# Reshaping a minibinder for an Lrp/AsnC family regulator

The starting design is a 63-residue minibinder of three helices, set against a surface of helices, strands and loops on its target, an Lrp/AsnC family transcriptional regulator from Pseudomonadota. Every structure and binding effect described here is computed, not measured.

Target sequence: MEFDSIDLKLLAELQRDCTPSLAELAEKVGSSKSVCGRRIQQLVDAGVIRGRAAVLDQEKVGLGITVFAHVKMKKHDSQSLENFADFMFRYPQVLECHTMMGDFDFLLKIIVPSVADYKDFFWESLSKAQGVQEVNSSICLVSSCVTTELPLSYLSGELGLSGELGGQPRA

Starting design: SLADRAEKKFNDTVDLQKEYEEKGRKAEEEGEDPRPYMMDKLADPEQIERGKRLVEELREEEQ

This is the structural model for those sequences.
Amino acid sequence: MEFDSIDLKLLAELQRDCTPSLAELAEKVGSSKSVCGRRIQQLVDAGVIRGRAAVLDQEKVGLGITVFAHVKMKKHDSQSLENFADFMFRYPQVLECHTMMGDFDFLLKIIVPSVADYKDFFWESLSKAQGVQEVNSSICLVSSCVTTELPLSYLSGELGLSGELGGQPRA
Amino acid sequence: SLADRAEKKFNDTVDLQKEYEEKGRKAEEEGEDPRPYMMDKLADPEQIERGKRLVEELREEEQ
Repeated sequence: MEFDSIDLKLLAELQRDCTPSLAELAEKVGSSKSVCGRRIQQLVDAGVIRGRAAVLDQEKVGLGITVFAHVKMKKHDSQSLENFADFMFRYPQVLECHTMMGDFDFLLKIIVPSVADYKDFFWESLSKAQGVQEVNSSICLVSSCVTTELPLSYLSGELGLSGELGGQPRA
Repeated sequence: SLADRAEKKFNDTVDLQKEYEEKGRKAEEEGEDPRPYMMDKLADPEQIERGKRLVEELREEEQ
């Protein structure tokens, strides 16, 4: 799917703040309500906009422990890897599961309220997962930069570089 | 404070690592499967040392 200037401006505004009305959004991107409404619906239908949701602060809601777990499997055949990924999908504590190139087979992002809750989660999930050889769990001590904002400037115009859409170093 | 929260997370991680090591040794001595305790590696000695320095640096910045 190719994006024109209106599409990119809509995406940039919506990923930062989706509370403005369609009229307000149209004014910001220099278009009409009718055009913006149609473009947004097209972006939703294409799956580019996957949803609109509140962004929560982990610490303030009491889910302040983030764990990045590297998982090594005993065997690296496709079936073993698929079985593991399917097994992890069942656990809402697992926000992300990535198949990796390198010394480990998976990278998991896990969120729990406390280190003790991570222990309980590990016992209920990863310790029971078939084919797991080893898990290296890195508990985050400090999260300095957490954002959902994608660097859309790579997609802009004639070669995808523009400061207006992000993708430049922050001051 | 940021340093207080980081220190609590660090101390809790070290305590869990020690618990895993103790329970794993006890399971081996009793002829039981130590694998659930030995399977998860949270902090080796090098990582513990780095975590101590990070917390110290955060405290110094708060002075």

Along binder helix 1, Leu2, Ala6, Thr13 and Leu16 meet the target's Val142, Leu141, Ile139 and Val115, respectively. Helix 2 lies against target Phe122 and Trp123, the following loop hydrogen-bonds to a target strand, and helix 3 reaches target Leu141. Each mutant is made from, and compared with, the best design so far, called the incumbent.

## Mutant 1

The mutations are A6M+R35W+K41D+L58V. Binder Ala6 rests on target Leu141, Arg35 lies near the like-charged target Lys74, and Leu58 grazes target Val142. Lys41, in the binder's loop, forms a salt bridge with target Glu134 and backbone hydrogen bonds with Val135 and Ser137.

The mutant ranks far worse, and no reliable bound structure emerges. Aspartate may be repelled by target Glu134, although the other mutations could share the blame.

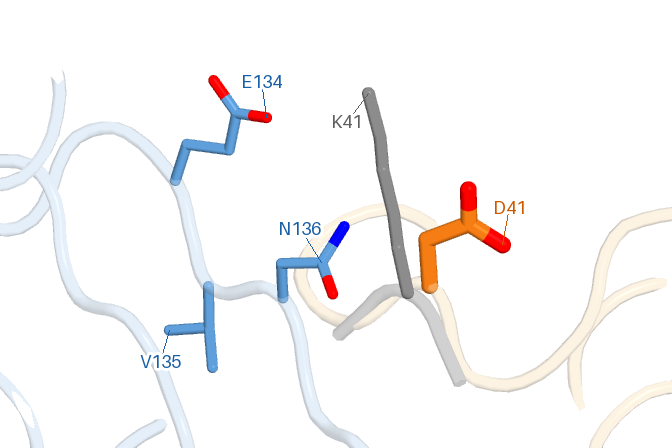
K41D beside target Glu134, Val135 and Asn136, with the old side chain gray, the new one orange and target residues blue. In every panel, a dashed line is a polar contact in that particular model; a bond that most other predictions lack is treated as absent in the text.

## Mutant 2

L2F+K9E+D40P+L54V replaces binder Lys9, which pairs with target Glu59, hydrogen-bonds to the Gly64 backbone and lies along Ile65 and Leu141. Binder Asp40 touches target Phe122 and hydrogen-bonds to Ser137, while the two leucines meet target Val142 and Leu141.

Computed binding goes down sharply, and the binder cannot be placed with confidence. Glutamate facing target Glu59 and proline constraining the loop are both plausible causes.

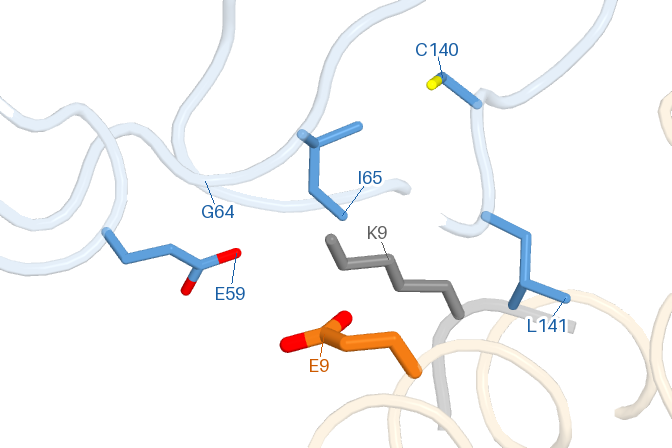
K9E near target Glu59, Gly64, Ile65 and Leu141.

## Mutant 3

Next comes Y20F+D40L+L42V+L54F. Tyr20, on binder helix 1, only brushes target Lys119 and Phe122. In the binder's loop, Asp40 engages target Phe122 and Ser137, and Leu42 meets target Tyr118 and Ser137. Binder Leu54 touches target Leu141.

The combination ranks better and becomes the incumbent. Phe20 settles against target Lys119, Phe122 and Trp123, and Leu40 against target Tyr118, Phe122 and Val135. Phe54 spans target Leu141 and Val142, while the shorter Val42 makes only faint contact. Fuller coverage of hydrophobic surface probably explains the gain, though no single mutation can be credited.

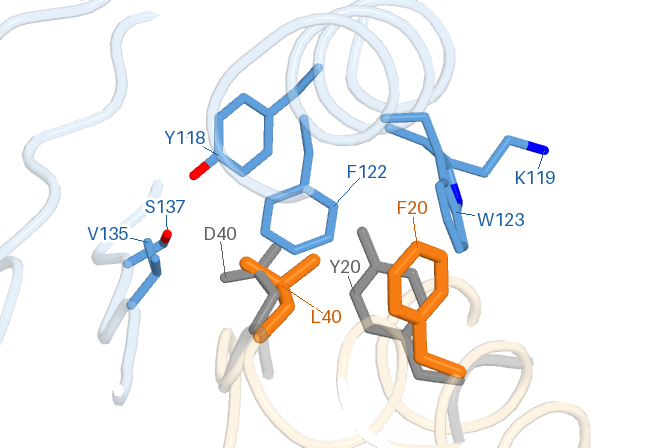
D40L and Y20F among target Tyr118, Lys119, Phe122, Trp123 and Val135.

## Mutant 4

R35M+L40F+V42R alters binder helix 2 and the loop. Arg35 sits near target Lys74, Leu40 contacts target Tyr118, Phe122 and Val135, and Val42 skims target Tyr118 and Ser137.

These mutations are predicted to diminish binding. Met35 reaches target Val132, but Phe40 trades the leucine's hydrophobic partners for target Ser137, and Arg42 finds no lasting partner. The ring may be too bulky for the space leucine occupies.

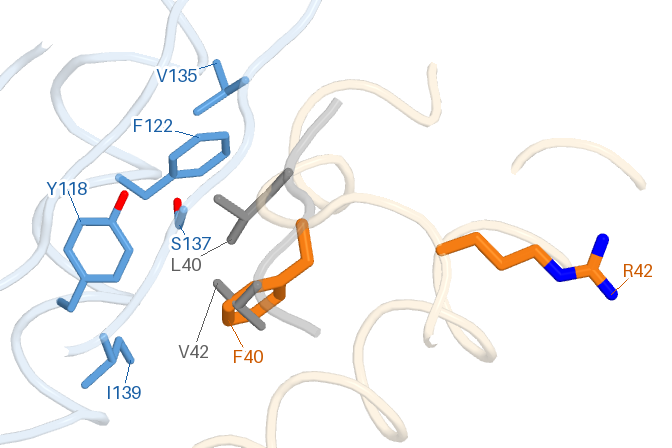
L40F and V42R with target Tyr118, Phe122, Val135 and Ser137.

## Mutant 5

K9Y+D12W+K41N removes three binder charges. Lys9 pairs with target Glu59, Asp12 leans on target Val115, and Lys41 pairs with target Glu134.

The result ranks worse. Both new rings reach target Ile139, and Asn41 keeps the backbone bonds while adding a hydrogen bond to target Asn136. Both salt bridges vanish, however, and binder Leu16 leaves target Val115. The rings may unseat helix 1, or the loss of Lys41 may be costly.

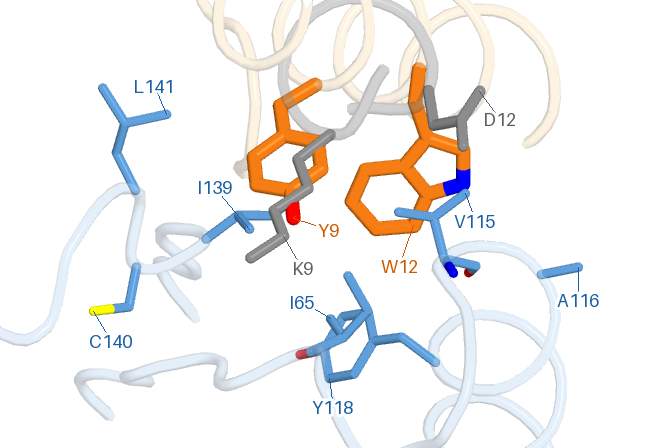
K9Y and D12W near target Ile65, Val115, Tyr118, Ile139 and Leu141.

## Mutant 6

In K9I+L40N, the outgoing binder lysine bridges to target Glu59 and rests its hydrocarbon stem on Ile65 and Leu141. The outgoing leucine touches target Tyr118, Phe122 and Val135.

Computed binding goes up, and both mutations carry forward. Ile9 keeps the hydrophobic contacts, while binder Arg5 takes over the salt bridge. Asn40 hydrogen-bonds to target Tyr118 and Ser137 and still touches Phe122 and Val135. Isoleucine plausibly suits its nonpolar neighbors, but its effect cannot be separated from that of the new hydrogen bonds.

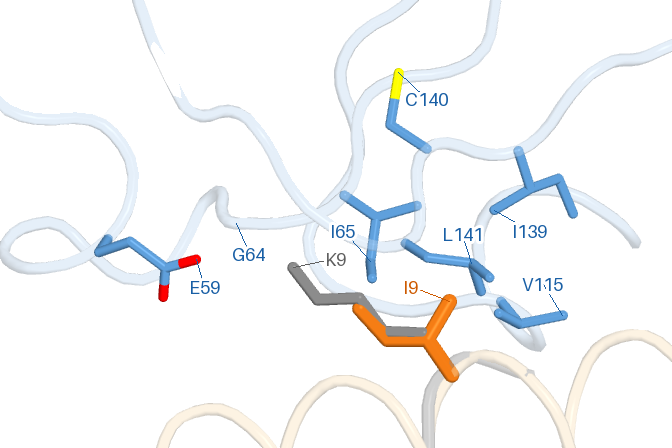
K9I beside target Glu59, Ile65 and Leu141.

## Mutant 7

F10L+E49A changes binder Phe10, which grazes target Leu141, and binder Glu49, on helix 3, which has no persistent target contact.

Predicted binding is essentially unchanged, so the incumbent stays. Leu10 is just as marginal, and Ala49 gains no partner. Both positions probably contribute little to the interface.

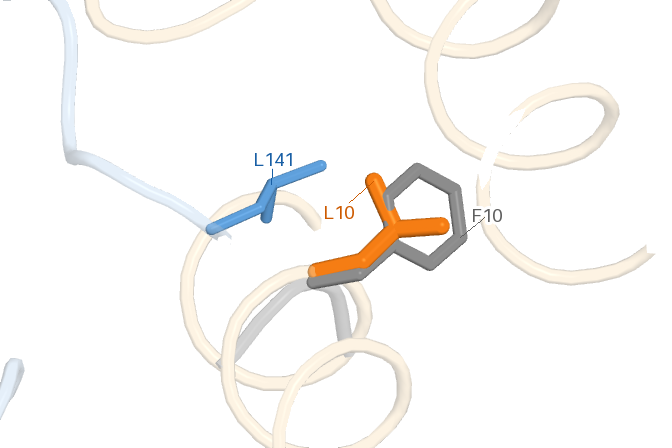
F10L next to target Leu141.

## Mutant 8

The mutations here are M39I+V42S. Met39, on binder helix 2, lies against target Phe122 and Val132 and shares a backbone hydrogen bond with Val135. Binder Val42 touches target Ser137.

The pair is computed to be unfavorable. Ile39 retains the backbone bond and target Phe122 but loses Val132, and Ser42 hardly reaches target Ser137. Methionine's long, flexible chain likely spans a distance that branched isoleucine cannot.

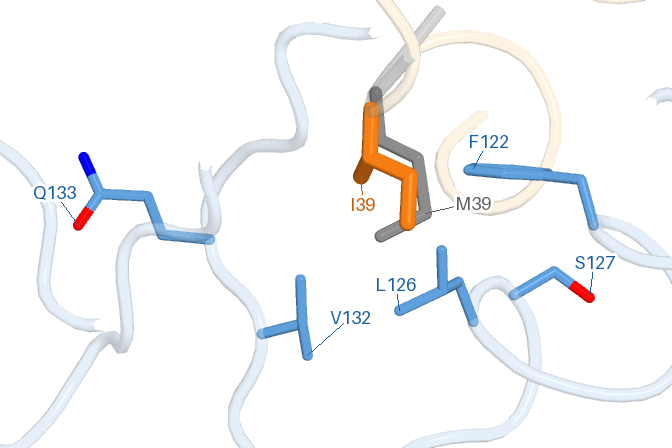
M39I with target Phe122, Leu126, Ser127 and Val132.

## Mutant 9

L2E+R35G+N40L affects binder Leu2, which rests on target Val142, and Arg35, which now has no stable partner. Binder Asn40 hydrogen-bonds to target Tyr118 and Ser137.

This set is predicted to boost binding and gives the new incumbent. Glu2 still touches target Val142, and Gly35 stays out of contact. Leu40 again nestles among target Tyr118, Phe122 and Val135, while binder Phe20 regains target Lys119, Phe122 and Trp123. The restored hydrophobic cluster may help. Yet swapping leucine and asparagine has accompanied gains in both directions, so the companion mutations may matter more.

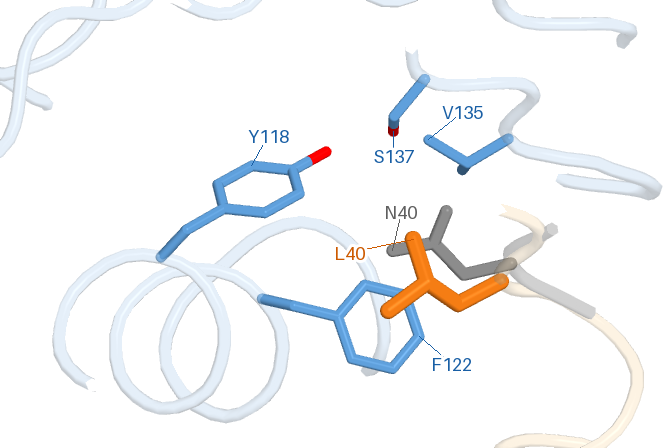
N40L among target Tyr118, Phe122, Val135 and Ser137.

## Mutant 10

E2Y+T13M+E19Q lies wholly on binder helix 1. Glu2 touches target Val142, Thr13 meets target Ile139, and Glu19 forms a salt bridge with target Lys119.

Computed binding drops steeply. Met13 keeps its partner, but Tyr2 loses contact, Gln19 cannot form the salt bridge, and binder Leu40 slips off target Tyr118 and Val135. The missing charge pair may contribute, and a longer side chain at position 13 may shift the binder.

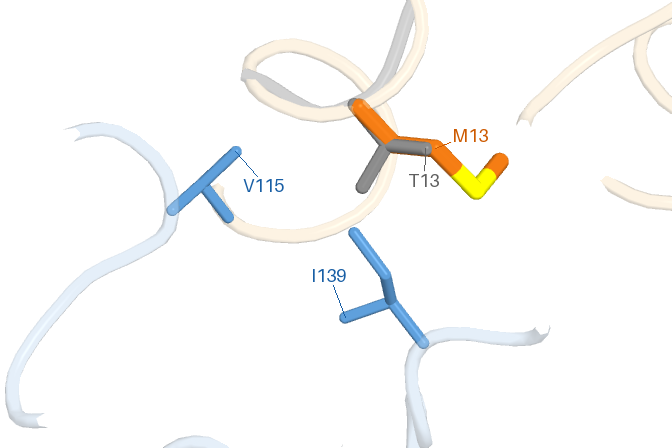
T13M near target Val115 and Ile139.

## Mutant 11

D12I+T13W replaces neighbors on binder helix 1 that touch target Val115 and Ile139, respectively.

The mutant ranks worse. Ile12 keeps its partner, and Trp13 spreads across target Val67, Val115, Tyr118 and Ser137 through Ile139. Meanwhile binder Leu40 loses target Tyr118, and binder Lys41 loses its salt bridge. Tryptophan appears to gain its contacts at the loop's expense.

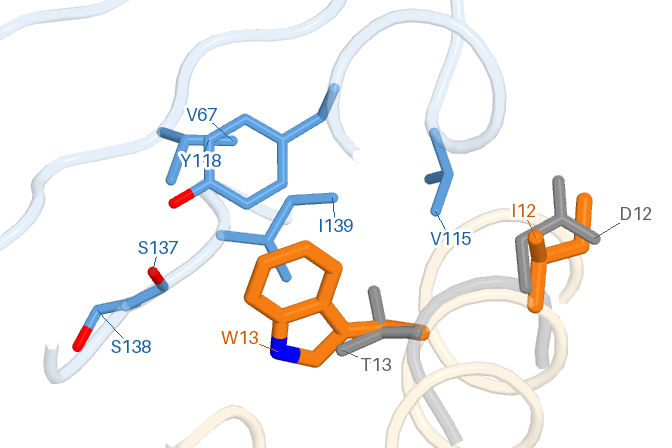
T13W and D12I with target Val67, Val115, Tyr118, Ser137 and Ile139.

## Mutant 12

E2L+F20L+L40D+F54L involves two target patches. Binder Phe20 and Leu40 cover the area around target Phe122, while binder Glu2 and Phe54 touch target Val142, with Phe54 also on target Leu141.

The change is computed to be strongly unfavorable. Leu2 holds its contact, but Leu20 merely brushes target Trp123, and Leu54 loses target Val142. Asp40 hydrogen-bonds to target Tyr118 and Ser137, as asparagine did. The likely costs are the missing rings and a charge placed in nonpolar surroundings.

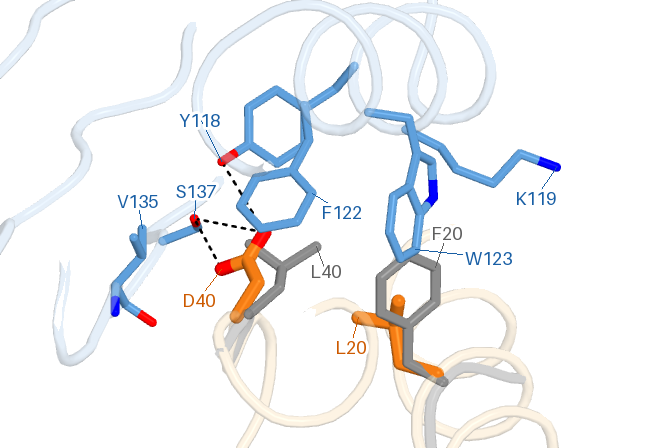
L40D and F20L beside target Tyr118, Phe122, Trp123 and Ser137.

## Mutant 13

With A6H+F10Y+L40Y+F54M, three mutations surround target Leu141, which binder Ala6 and Phe10 graze and Phe54 covers along with target Val142. Binder Leu40 contacts target Tyr118, Phe122 and Val135.

This mutant ranks far worse. His6 gains target Leu141, Tyr10 has no lasting contact, and Met54 loses target Val142. Tyr40 leaves target Tyr118 and extends to Trp123 and Ser127. As in mutant 4, a ring at position 40 seems unable to sit as leucine does.

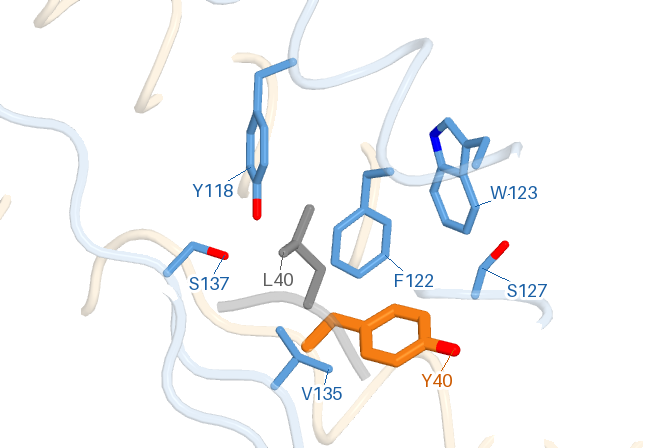
L40Y among target Tyr118, Phe122, Trp123, Ser127 and Val135.

## Mutant 14

P36F+K41S+L58M replaces binder Pro36, which lies on target Trp123, Lys41, which pairs with target Glu134, and Leu58, which skims target Val142.

Predicted binding is greatly diminished. Phe36 adds target Phe122 and Ser127, and Met58 closes on target Val142. Ser41 preserves the backbone bonds but not the salt bridge, suggesting that the lysine side chain matters. Removing proline could also alter helix 2.

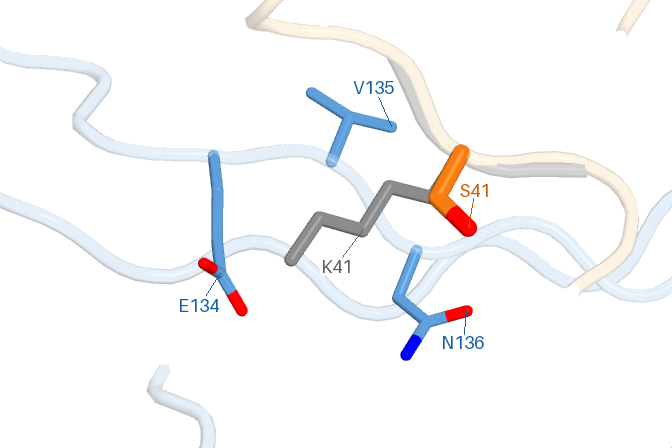
K41S beside target Glu134, Val135 and Asn136.

## Mutant 15

The mutations E2M+F10Y+T13V+E19Q all fall on binder helix 1. Glu2 touches target Val142, Phe10 grazes target Leu141, Thr13 meets target Ile139, and Glu19 pairs with target Lys119.

Computed binding goes down. Met2, Tyr10 and Val13 reproduce the old contacts, whereas Gln19 only brushes the target lysine. The lost salt bridge, shared with mutant 10, is the most evident candidate for the cause.

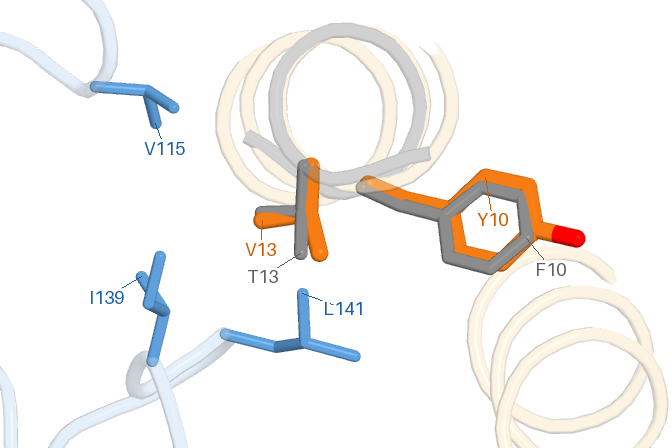
T13V and F10Y near target Val115, Ile139 and Leu141.

## Mutant 16

E2L+I9M+F54W changes binder Glu2, against target Val142, Ile9, against target Ile65 and Leu141, and Phe54, across target Leu141 and Val142.

The combination ranks far worse. Met9 keeps its partners, but Leu2 and Trp54 both lose target Val142, and binder Leu40 parts from target Tyr118 and Val135. The larger ring may displace the binder, though the contacts do not single out a cause.

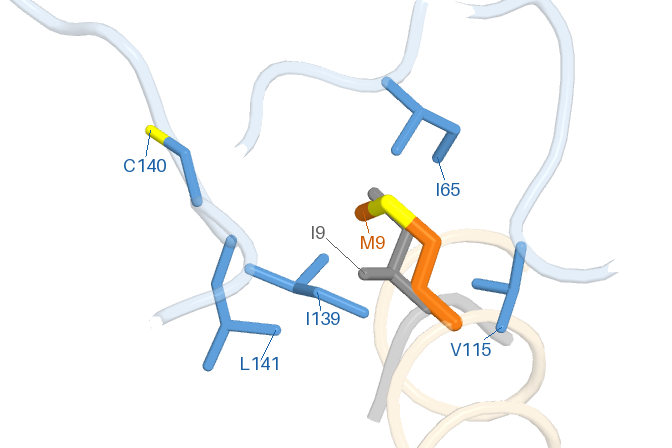
I9M with target Ile65, Val115, Ile139 and Leu141.

## The final design

Mutant 9 is the best overall. It carries L2E+K9I+Y20F+R35G+D40L+L42V+L54F relative to the start, ranks far better than that design, and has a confidently predicted interface.

Final sequence: SEADRAEKIFNDTVDLQKEFEEKGRKAEEEGEDPGPYMMLKVADPEQIERGKRFVEELREEEQ

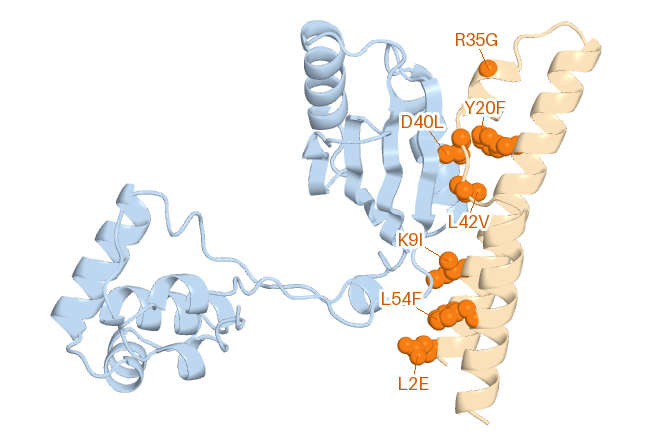
The final complex, with the target pale blue, the binder pale orange and side chains that differ from the start as orange spheres.

## What this target wants from a binder

Because every mutant combines mutations, preferences at single positions are inferences. The predictions favor closely fitted hydrophobic side chains on two target patches. Around target Tyr118, Phe122, Trp123 and Val135, these are binder Phe20, a long, flexible Met39 and a medium-sized, uncharged residue at 40 (leucine, though asparagine also serves), flanked by Pro36 and Tyr37. Around target Ile65, Leu141 and Val142, they are binder Ile9 and Phe54, with a compact Thr13 on nearby target Ile139.

The predictions also favor backbone hydrogen bonds from binder positions 39 and 41 to the target strand, together with complementary charges: binder Lys41 with target Glu134, Glu19 with target Lys119, and Arg5 with target Glu59.

They disfavor designs with acidic residues at binder positions 9, 40 or 41, loss of the charge at 19 or 41, aromatic rings at 40, bulky residues at 13, or replacement of Phe54. A larger side chain that adds contacts is no predicted gain when its neighbors lose theirs.